# Reshaping a minibinder against sulfur oxidation protein SoxY

An exposed β-strand poses an awkward chemical problem. Its backbone offers hydrogen bonds, but water satisfies those too, so a binder must pair with the strand and also suit the side chains around it. The target here, sulfur oxidation protein SoxY from Pseudomonadota, presented strand segments bearing aromatic, small and charged residues, flanked by loops. Its partner was a 66-residue minibinder.

Target sequence: MAATQPALPELIARLTDGAVPVRGRITLEIPALVENGNSVDTRIVVECPMTEADHVRWIHLIAEKNPFPDMARFHLGPRSGRAEVATTLRLATSQKVTAVAALSTGSYLMSDADVVVTLSACIDGG

Starting binder sequence: RNLLKSLGFSKLTIPKNQPPMIFSVPDKNGKMIRFRADPKKKRLEVLSEDVYYSDEDLKELFEVPN

Predicted starting complex, target first:
């Protein structure tokens, strides 16, 4: 039930076991405005050497106003040439999309973006 | 040769309520490999032409928690 969902900061804290993620080194590329929320092109890139000592363990995507905000977790490892994921998301409404990355060093990174979703914008204009 | 080990991506976890998703991740050489994940069918499919993974390999890459 969406009414019992924790607020976004609590969701993030659950992903990070209470650690506070930092901004920077993670880029969330997603359109600020889309007409169709069923297929929103999304790209996440983390600046990381991807070595055994220093790599991305996972990247997690949250769409806070979707009926099921937990969208997906992409597990990576040191054998990736780079920490990059391209994906399509279904966004139920205009909302903030959040990406959280867990590093092998025990740190967490985050980025977010506000996305405006319009349906039938041409109809609304008429 | 186990092509799963050449892919730096180790697993995708998607809740079963999510619709099918298309995603791409790089292999060890940086080439983006495209997949389609269907949580309802618990099925992962490779869309890239020059890449082959067996059904057993693809099962290791895809987790849909109950």
């Amino acid at each position: 039930m969406a009414a019992t969902q924790p607020a976004l900061p609590e969701l993030i804290a659950r992903l990070t076991d209470g650690a506070v993620p930092v901004r920077g080194r993670i880029t969330l590329e997603i359109p600020a405005l889309v007409e169709n929320g069923n297929s929103v092109d999304t790209r996440i890139v983390v600046e990381c050497p991807m070595t055994e000592a220093d790599h991305v363990r996972w990247i997690h995507l949250i769409a806070e106003k979707n009926p099921f905000p937990d969208m997906a977790r992409f597990h990576l490892g040191p054998r990736s040439g780079r920490a990059e994921v391209a994906t399509t998301l279904r966004l139920a409404t205009s909302q903030k999309v959040t990406a959280v990355a867990a590093l092998s060093t025990g740190s967490y990174l985050m980025s977010d973006a506000d996305v405006v979703v319009t349906l039938s914008a041409c109809i609304d204009g008429g | 040769r186990n092509l799963l080990k050449s892919l730096g991506f180790s697993k995708l976890t998607i809740p079963k309520n999510q619709p099918p998703m298309i995603f791409s991740v790089p292999d060890k050489n940086g080439k983006m490999i495209r997949f389609r994940a269907d949580p309802k069918k618990k099925r992962l499919e490779v869309l890239s032409e020059d890449v082959y993974y067996s059904d057993e390999d693809l099962k290791e890459l895809f987790e849909v928690p109950n």

All structures and binding outcomes came from computation, with nothing measured at the bench.

In the starting model, the binder's first strand paired with the backbone of target Arg73 and His75, and its second with target Ala86 and Thr88. Binder Phe9, Leu12 and Phe23 gathered around target Phe74, while the loop between the two binder strands reached target Phe68, Asp70 and Met71. A script chose the mutations, and each variant was compared with the incumbent, the best design up to that point.

## K11N

On a quick pass, K11N seemed to hurt predicted binding. Binder Lys11, in the first strand, paired through its backbone with target His75 and also lay against that residue. Asparagine kept both interactions, so the contacts did not explain the decline. Its lower preference for β-strands is one possible cause. Lys11 stayed.

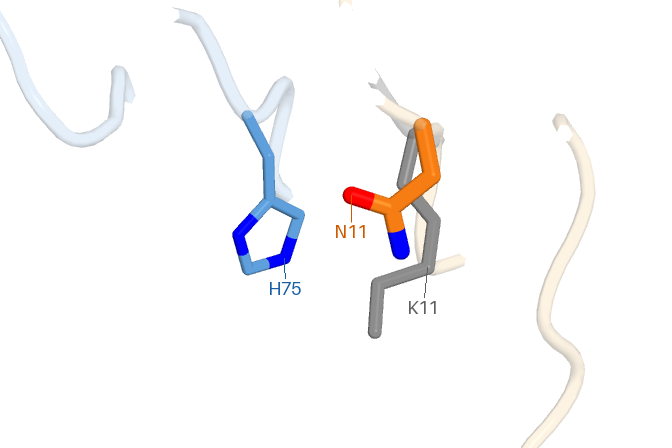
The K11N site beside target His75, with the old side chain in gray, the new one in orange and target residues in blue. Only one of the repeated predictions is pictured each time, with dashes for its possible hydrogen bonds; the description keeps to bonds found in a majority of the models.

## I14M

The I14M mutant looked like an improvement in predicted affinity. In the loop after the first strand, binder Ile14 had only grazed target Met71 and Ala72. Methionine settled against Ala72, and binder Met21 gained contact with target Phe74. A flexible, unbranched side chain probably reached the small alanine more easily than isoleucine could. This variant became the incumbent.

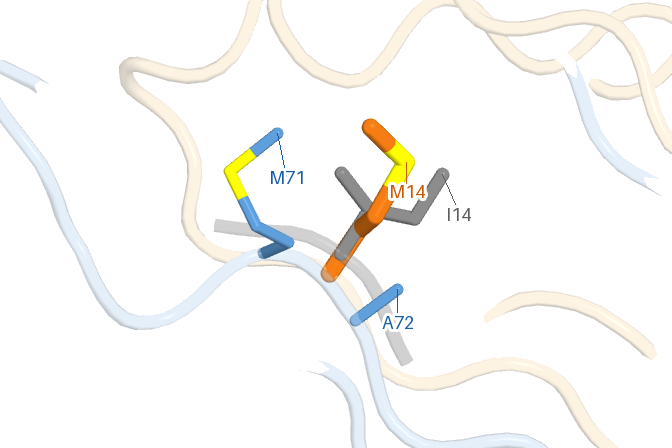
Binder mutation I14M with target Met71 and Ala72.

## L12V/P65T/N66Q

Carrying L12V/P65T/N66Q, the binder was expected to attach about as firmly as the incumbent. Valine at first-strand position 12 preserved leucine's contact with target Phe74, suggesting that a shorter hydrophobic group could serve there. Binder positions 65 and 66, at the chain's end, had no lasting contact with the target before or after. None of the mutations was kept.

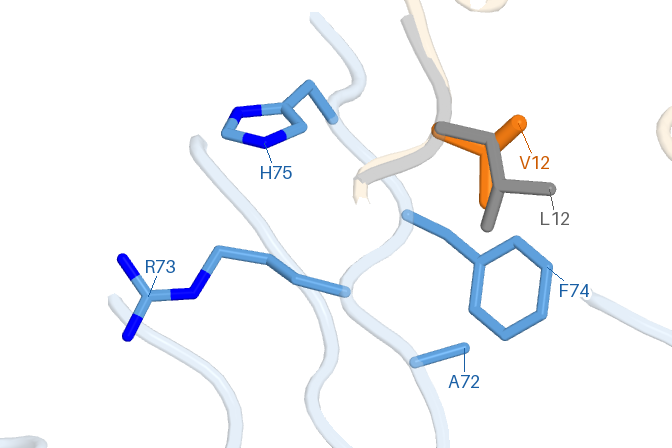
Binder mutation L12V with target Ala72, Arg73, Phe74 and His75.

## L12A/F23A

With the incumbent as baseline, L12A/F23A lowered predicted affinity. Both alanines still touched target Phe74, and binder Ala23, in the second strand, still touched target Thr87. Binder Met21 shifted from target Phe74 to Met71, while binder Phe35 came into contact with Phe74.

Methyl groups bury far less surface than leucine and phenylalanine, and the rearrangement probably could not make up the difference. The share of each mutation was unresolved, and both were dropped.

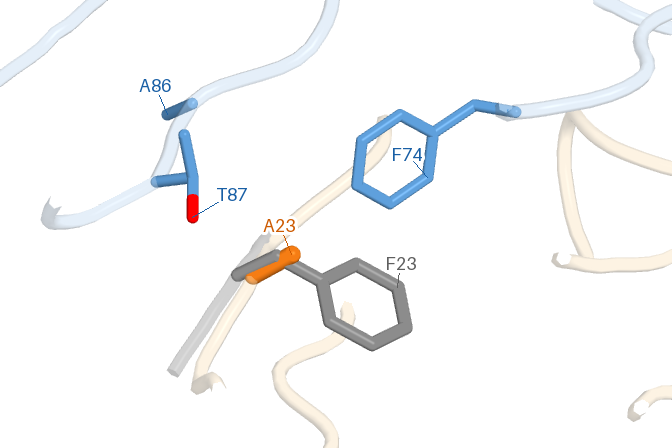
Binder mutation F23A with target Phe74, Ala86 and Thr87.

## S10A/P19N/F23N

At first look, S10A/P19N/F23N appeared to weaken modelled binding. Binder loop residue Ser10 had hydrogen-bonded to the backbone of target His75, whereas alanine only brushed His75 and Leu76. Asparagine at loop position 19 largely gave up proline's contact with target Arg90. Binder Asn23 stayed against target Phe74 and formed a hydrogen bond with Thr87.

Binder Met21, Val25 and Pro26 found new contacts, but Gly8, Phe9 and Met21 lost old ones. Placing an amide beside the target's aromatic ring may have cost more than the new bond repaid, although all three mutations could have contributed. The incumbent stood.

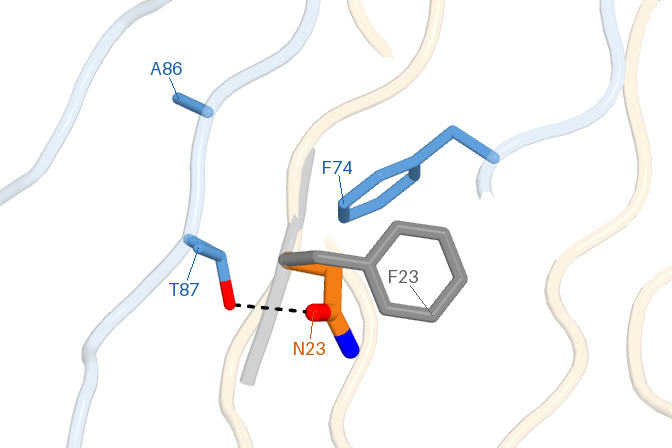
Binder mutation F23N with target Phe74, Ala86 and Thr87.

## N17K

The N17K mutant looked like a wash in the prediction. Binder loop residue 17 rested against target Phe68 as either asparagine or lysine. Lysine can lay its methylene groups or its charge against an aromatic ring, but no advantage emerged here, and the variant was set aside.

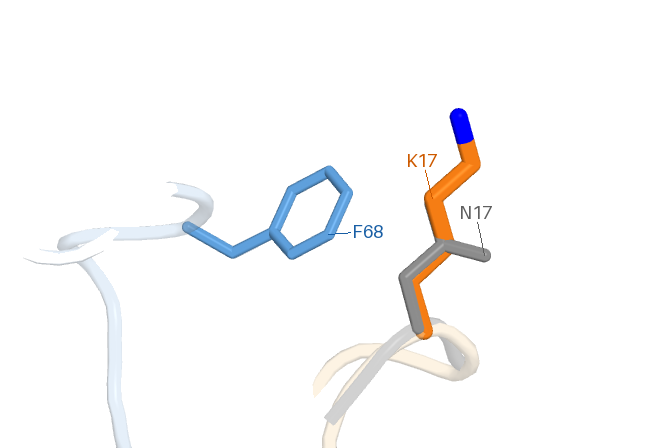
Binder mutation N17K with target Phe68.

## F9W/T13H/N17H

With F9W/T13H/N17H, the binder was predicted to hold the target less firmly. Binder Phe9, in the loop before the first strand, had touched target Phe74 and Leu76, while tryptophan retained only Leu76. Binder His13 kept threonine's hydrogen bonds to target Arg73 and His75 and added close contact with His75. Binder His17 remained beside target Phe68.

Binder Gly8 switched its backbone partner from target Gly77 to Ser80, Val25 and Asp27 gained contacts, and Pro26 left target Glu84. The bulky indole may have displaced the loop, but it was not tested alone. Nothing carried forward.

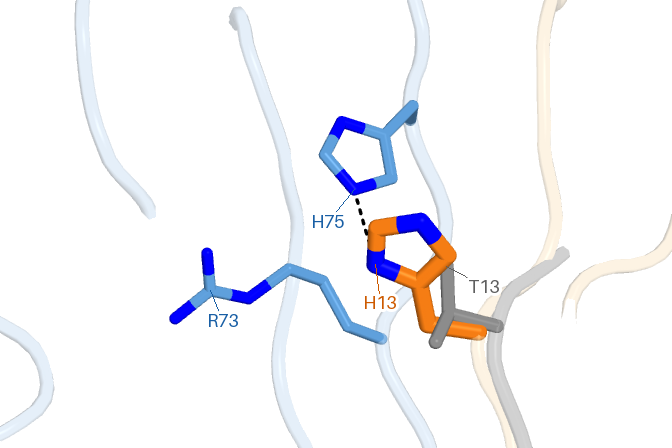
Binder mutation T13H with target Arg73 and His75.

## L12E/F23V

Relative to the incumbent, L12E/F23V sharply lowered predicted affinity, and no reliable bound arrangement emerged. Binder Leu12 and Phe23 had both covered target Phe74. Glutamate would bring a charge that is costly to bury against that ring, while valine would remove much of the neighboring cover. That explanation was an inference from the old contacts. Both mutations were discarded.

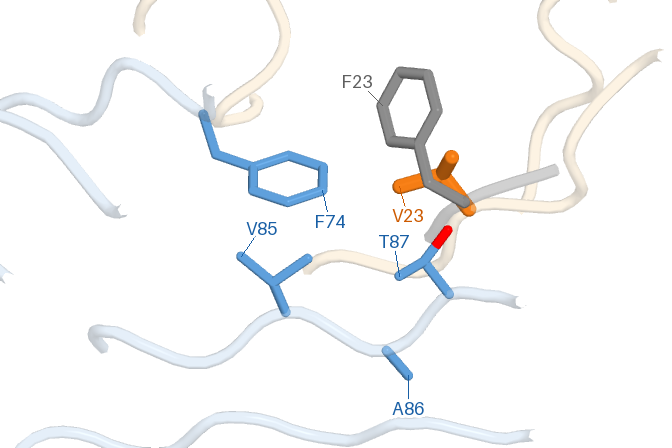
Binder mutation F23V with target Phe74, Val85, Ala86 and Thr87.

## G8T/K11Q/M21E

An initial reading of G8T/K11Q/M21E indicated a large loss of predicted binding, again without a trustworthy model of the complex. Binder Gly8 had bonded to the backbone of target Gly77, Lys11 had paired with target His75, and second-strand Met21 had rested on target Ala72 and Phe74. Threonine may have restricted the loop, and glutamate would be a poor match for methionine's nonpolar partners. The causes could not be separated, and the incumbent remained.

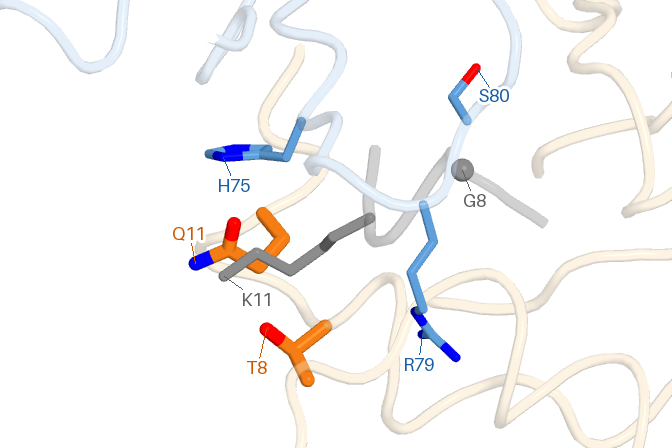
Binder mutations K11Q and G8T with target His75, Arg79 and Ser80, the variant laid onto the earlier design's pose.

## P19E/G30D

In the calculations, the P19E/G30D mutant came out about even with the incumbent. Binder Glu19 kept proline's contact with target Arg90 and added a salt bridge. In the third strand, Asp30 replaced glycine's backbone hydrogen bond to target Arg82 with close contact and another salt bridge. Meanwhile, binder Met21 lost touch with target Phe74.

Exposed ion pairs often repay little more than the cost of shedding water, which may explain the lack of gain. Neither mutation was retained.

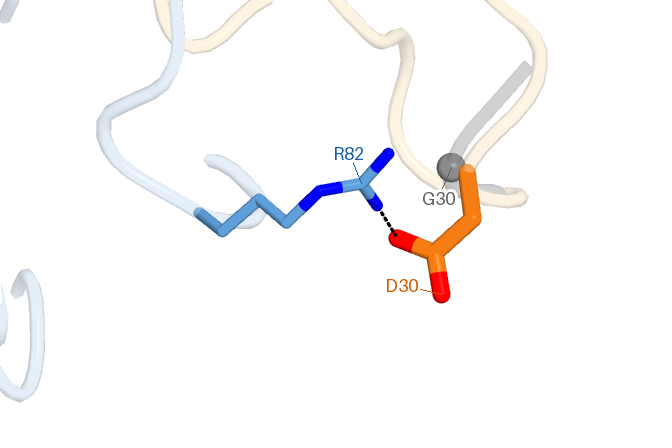
Binder mutation G30D with target Arg82.

## K5R

Bearing K5R, the binder was expected to attach with roughly equal firmness. In the incumbent, Lys5 of the binder's first helix made only glancing contact with target Arg79. Arginine brought a positive charge close to that positive residue, but solvent may have screened the repulsion. Lys5 remained in place.

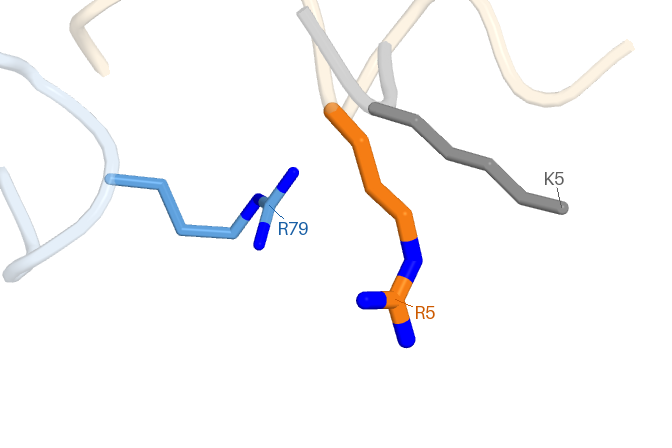
Binder mutation K5R with target Arg79.

## S10F/N17K

Against the incumbent, S10F/N17K raised predicted affinity. Binder Phe10 gave up serine's hydrogen bonds to target His75 and only skimmed His75 and Leu76, while Lys17 kept the contact with target Phe68. Binder Phe9 left target Leu76 and gained a backbone hydrogen bond to Ser80. Binder Asp27 paired with target Gly81, and the bond between binder Gly8 and target Gly77 disappeared.

Because N17K alone had changed little, S10F was the likelier source of the gain. Its sparse contacts did not explain the result, though the rearranged loop might have. This variant became the incumbent, with I14M retained.

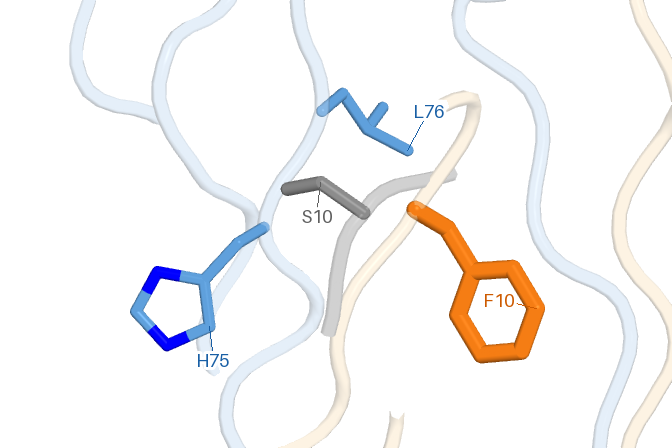
Binder mutation S10F with target His75 and Leu76.

## M14H/F23H

A first assessment of M14H/F23H pointed to much weaker predicted binding, with no dependable placement on the target. Binder Met14 had lain against target Ala72, and Phe23 against target Phe74 and Thr87. Histidine has a ring, but its nitrogens need polar partners, so it probably substituted poorly at these hydrophobic contacts. Either mutation could have dominated, and both were rejected.

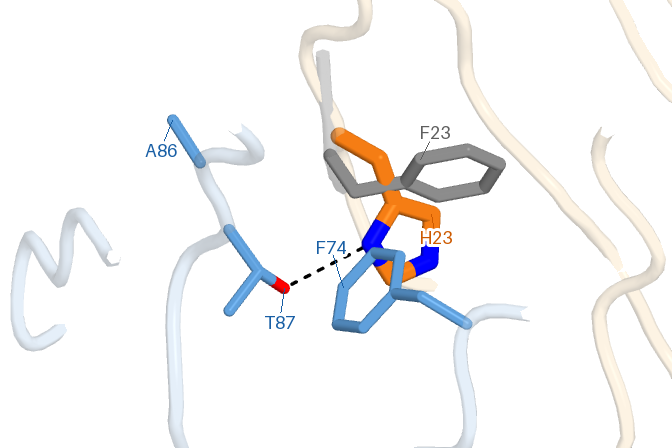
Binder mutation F23H with target Phe74, Ala86 and Thr87.

## F9Y/P15S/Q18H

The F9Y/P15S/Q18H mutant looked like a long step backward in modelled affinity. Binder Tyr9 lost the backbone bond to target Ser80 and only brushed His75, Leu76 and Arg79. In the loop between the strands, Ser15 lost proline's contact with target Asp70 and just grazed Met71. Binder His18 still touched Met71 but lacked glutamine's hydrogen bonds to the backbone of target Phe68 and Asp70.

Binder Phe10 gained contact with target Phe74, but that apparently could not offset the loosening of both loops. The incumbent was unchanged.

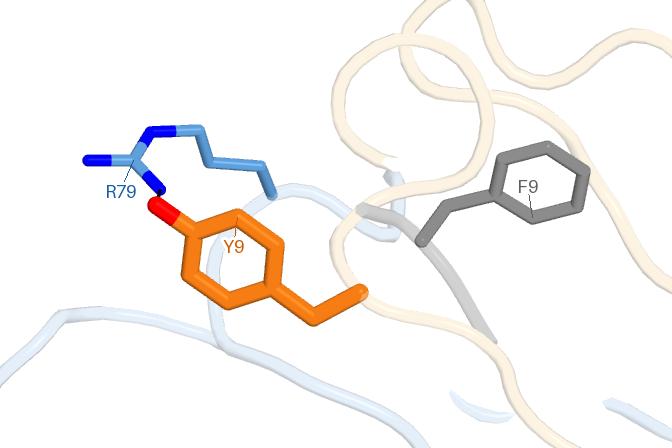
Binder mutation F9Y with target Arg79, the old binder laid onto the new pose.

## F9H/Q18K

Carrying F9H/Q18K, the binder was predicted to attach less firmly. Binder His9 hydrogen-bonded to target Arg79 in place of the earlier backbone bond to Ser80. Binder Lys18 kept a bond to the backbone of target Phe68 but lost Asp70 and Met71. Binder Phe10 gained target Phe74 and Leu76, while Pro15 and Asp27 lost their target partners.

Glutamine's amide can both donate and accept hydrogen bonds, and it may have fitted this stretch of backbone better than lysine could. Its role was not isolated, and neither mutation was kept.

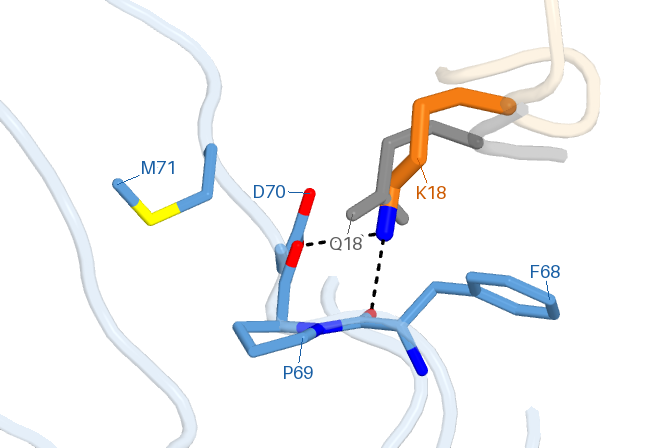
Binder mutation Q18K with target Phe68, Pro69, Asp70 and Met71.

## K5E/F9G/L12V

Taking the incumbent as baseline, K5E/F9G/L12V increased predicted affinity. Binder position 5 made no persistent target contact before or after. Binder Gly9 lost the bond to target Ser80 and only lightly touched His75, while Val12 maintained contact with target Phe74. Binder Phe10 now lay against Phe74 too, although Asp27 and Gly30 lost their backbone bonds to the target.

Glycine may have given Phe10 room to settle. However, Phe10 had also reached Phe74 in the two preceding, poorer variants, so that contact alone could not explain the gain. All three mutations were carried forward, with none individually credited.

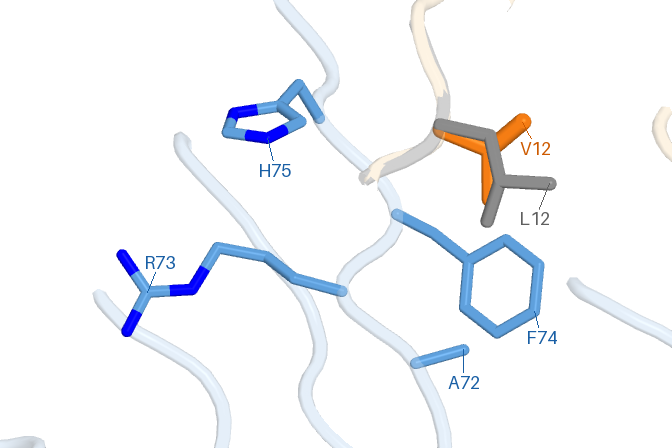
Binder mutation L12V with target Ala72, Arg73, Phe74 and His75.

## The resulting design

That variant was the best overall, combining K5E, F9G, S10F, L12V, I14M and N17K. It was predicted to bind far better than the starting design, with a confidently modelled interface.

Final binder sequence: RNLLESLGGFKVTMPKKQPPMIFSVPDKNGKMIRFRADPKKKRLEVLSEDVYYSDEDLKELFEVPN

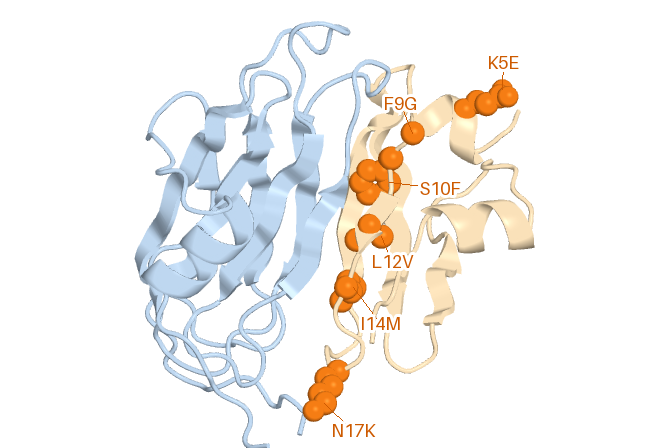
The whole final complex, with the target in pale blue, the binder in pale orange and side chains that differ from the start as orange spheres.

## What SoxY asks of a binder

The predictions favored backbone pairing reinforced by hydrophobic cover. Binder Lys11 and Thr13 paired with target His75 and Arg73, and binder Ile22 and Ser24 with target Thr88 and Ala86. Around target Phe74, the favored set was phenylalanine at binder positions 10 and 23, valine or leucine at 12 and methionine at 21. Methionine at 14 suited target Ala72, and lysine at 11 was preferred to asparagine.

In the loops, the models favored keeping binder Pro15 and Gln18 against target residues 68 to 71 and accepted glycine at position 9, although the evidence came from combined mutations. Added salt bridges to target Arg82 and Arg90 brought no predicted gain. Above all, the predictions argued against tiny, polar or charged replacements around target Phe74: every variant that replaced binder Phe23 or Met21 fared worse, though always alongside other changes.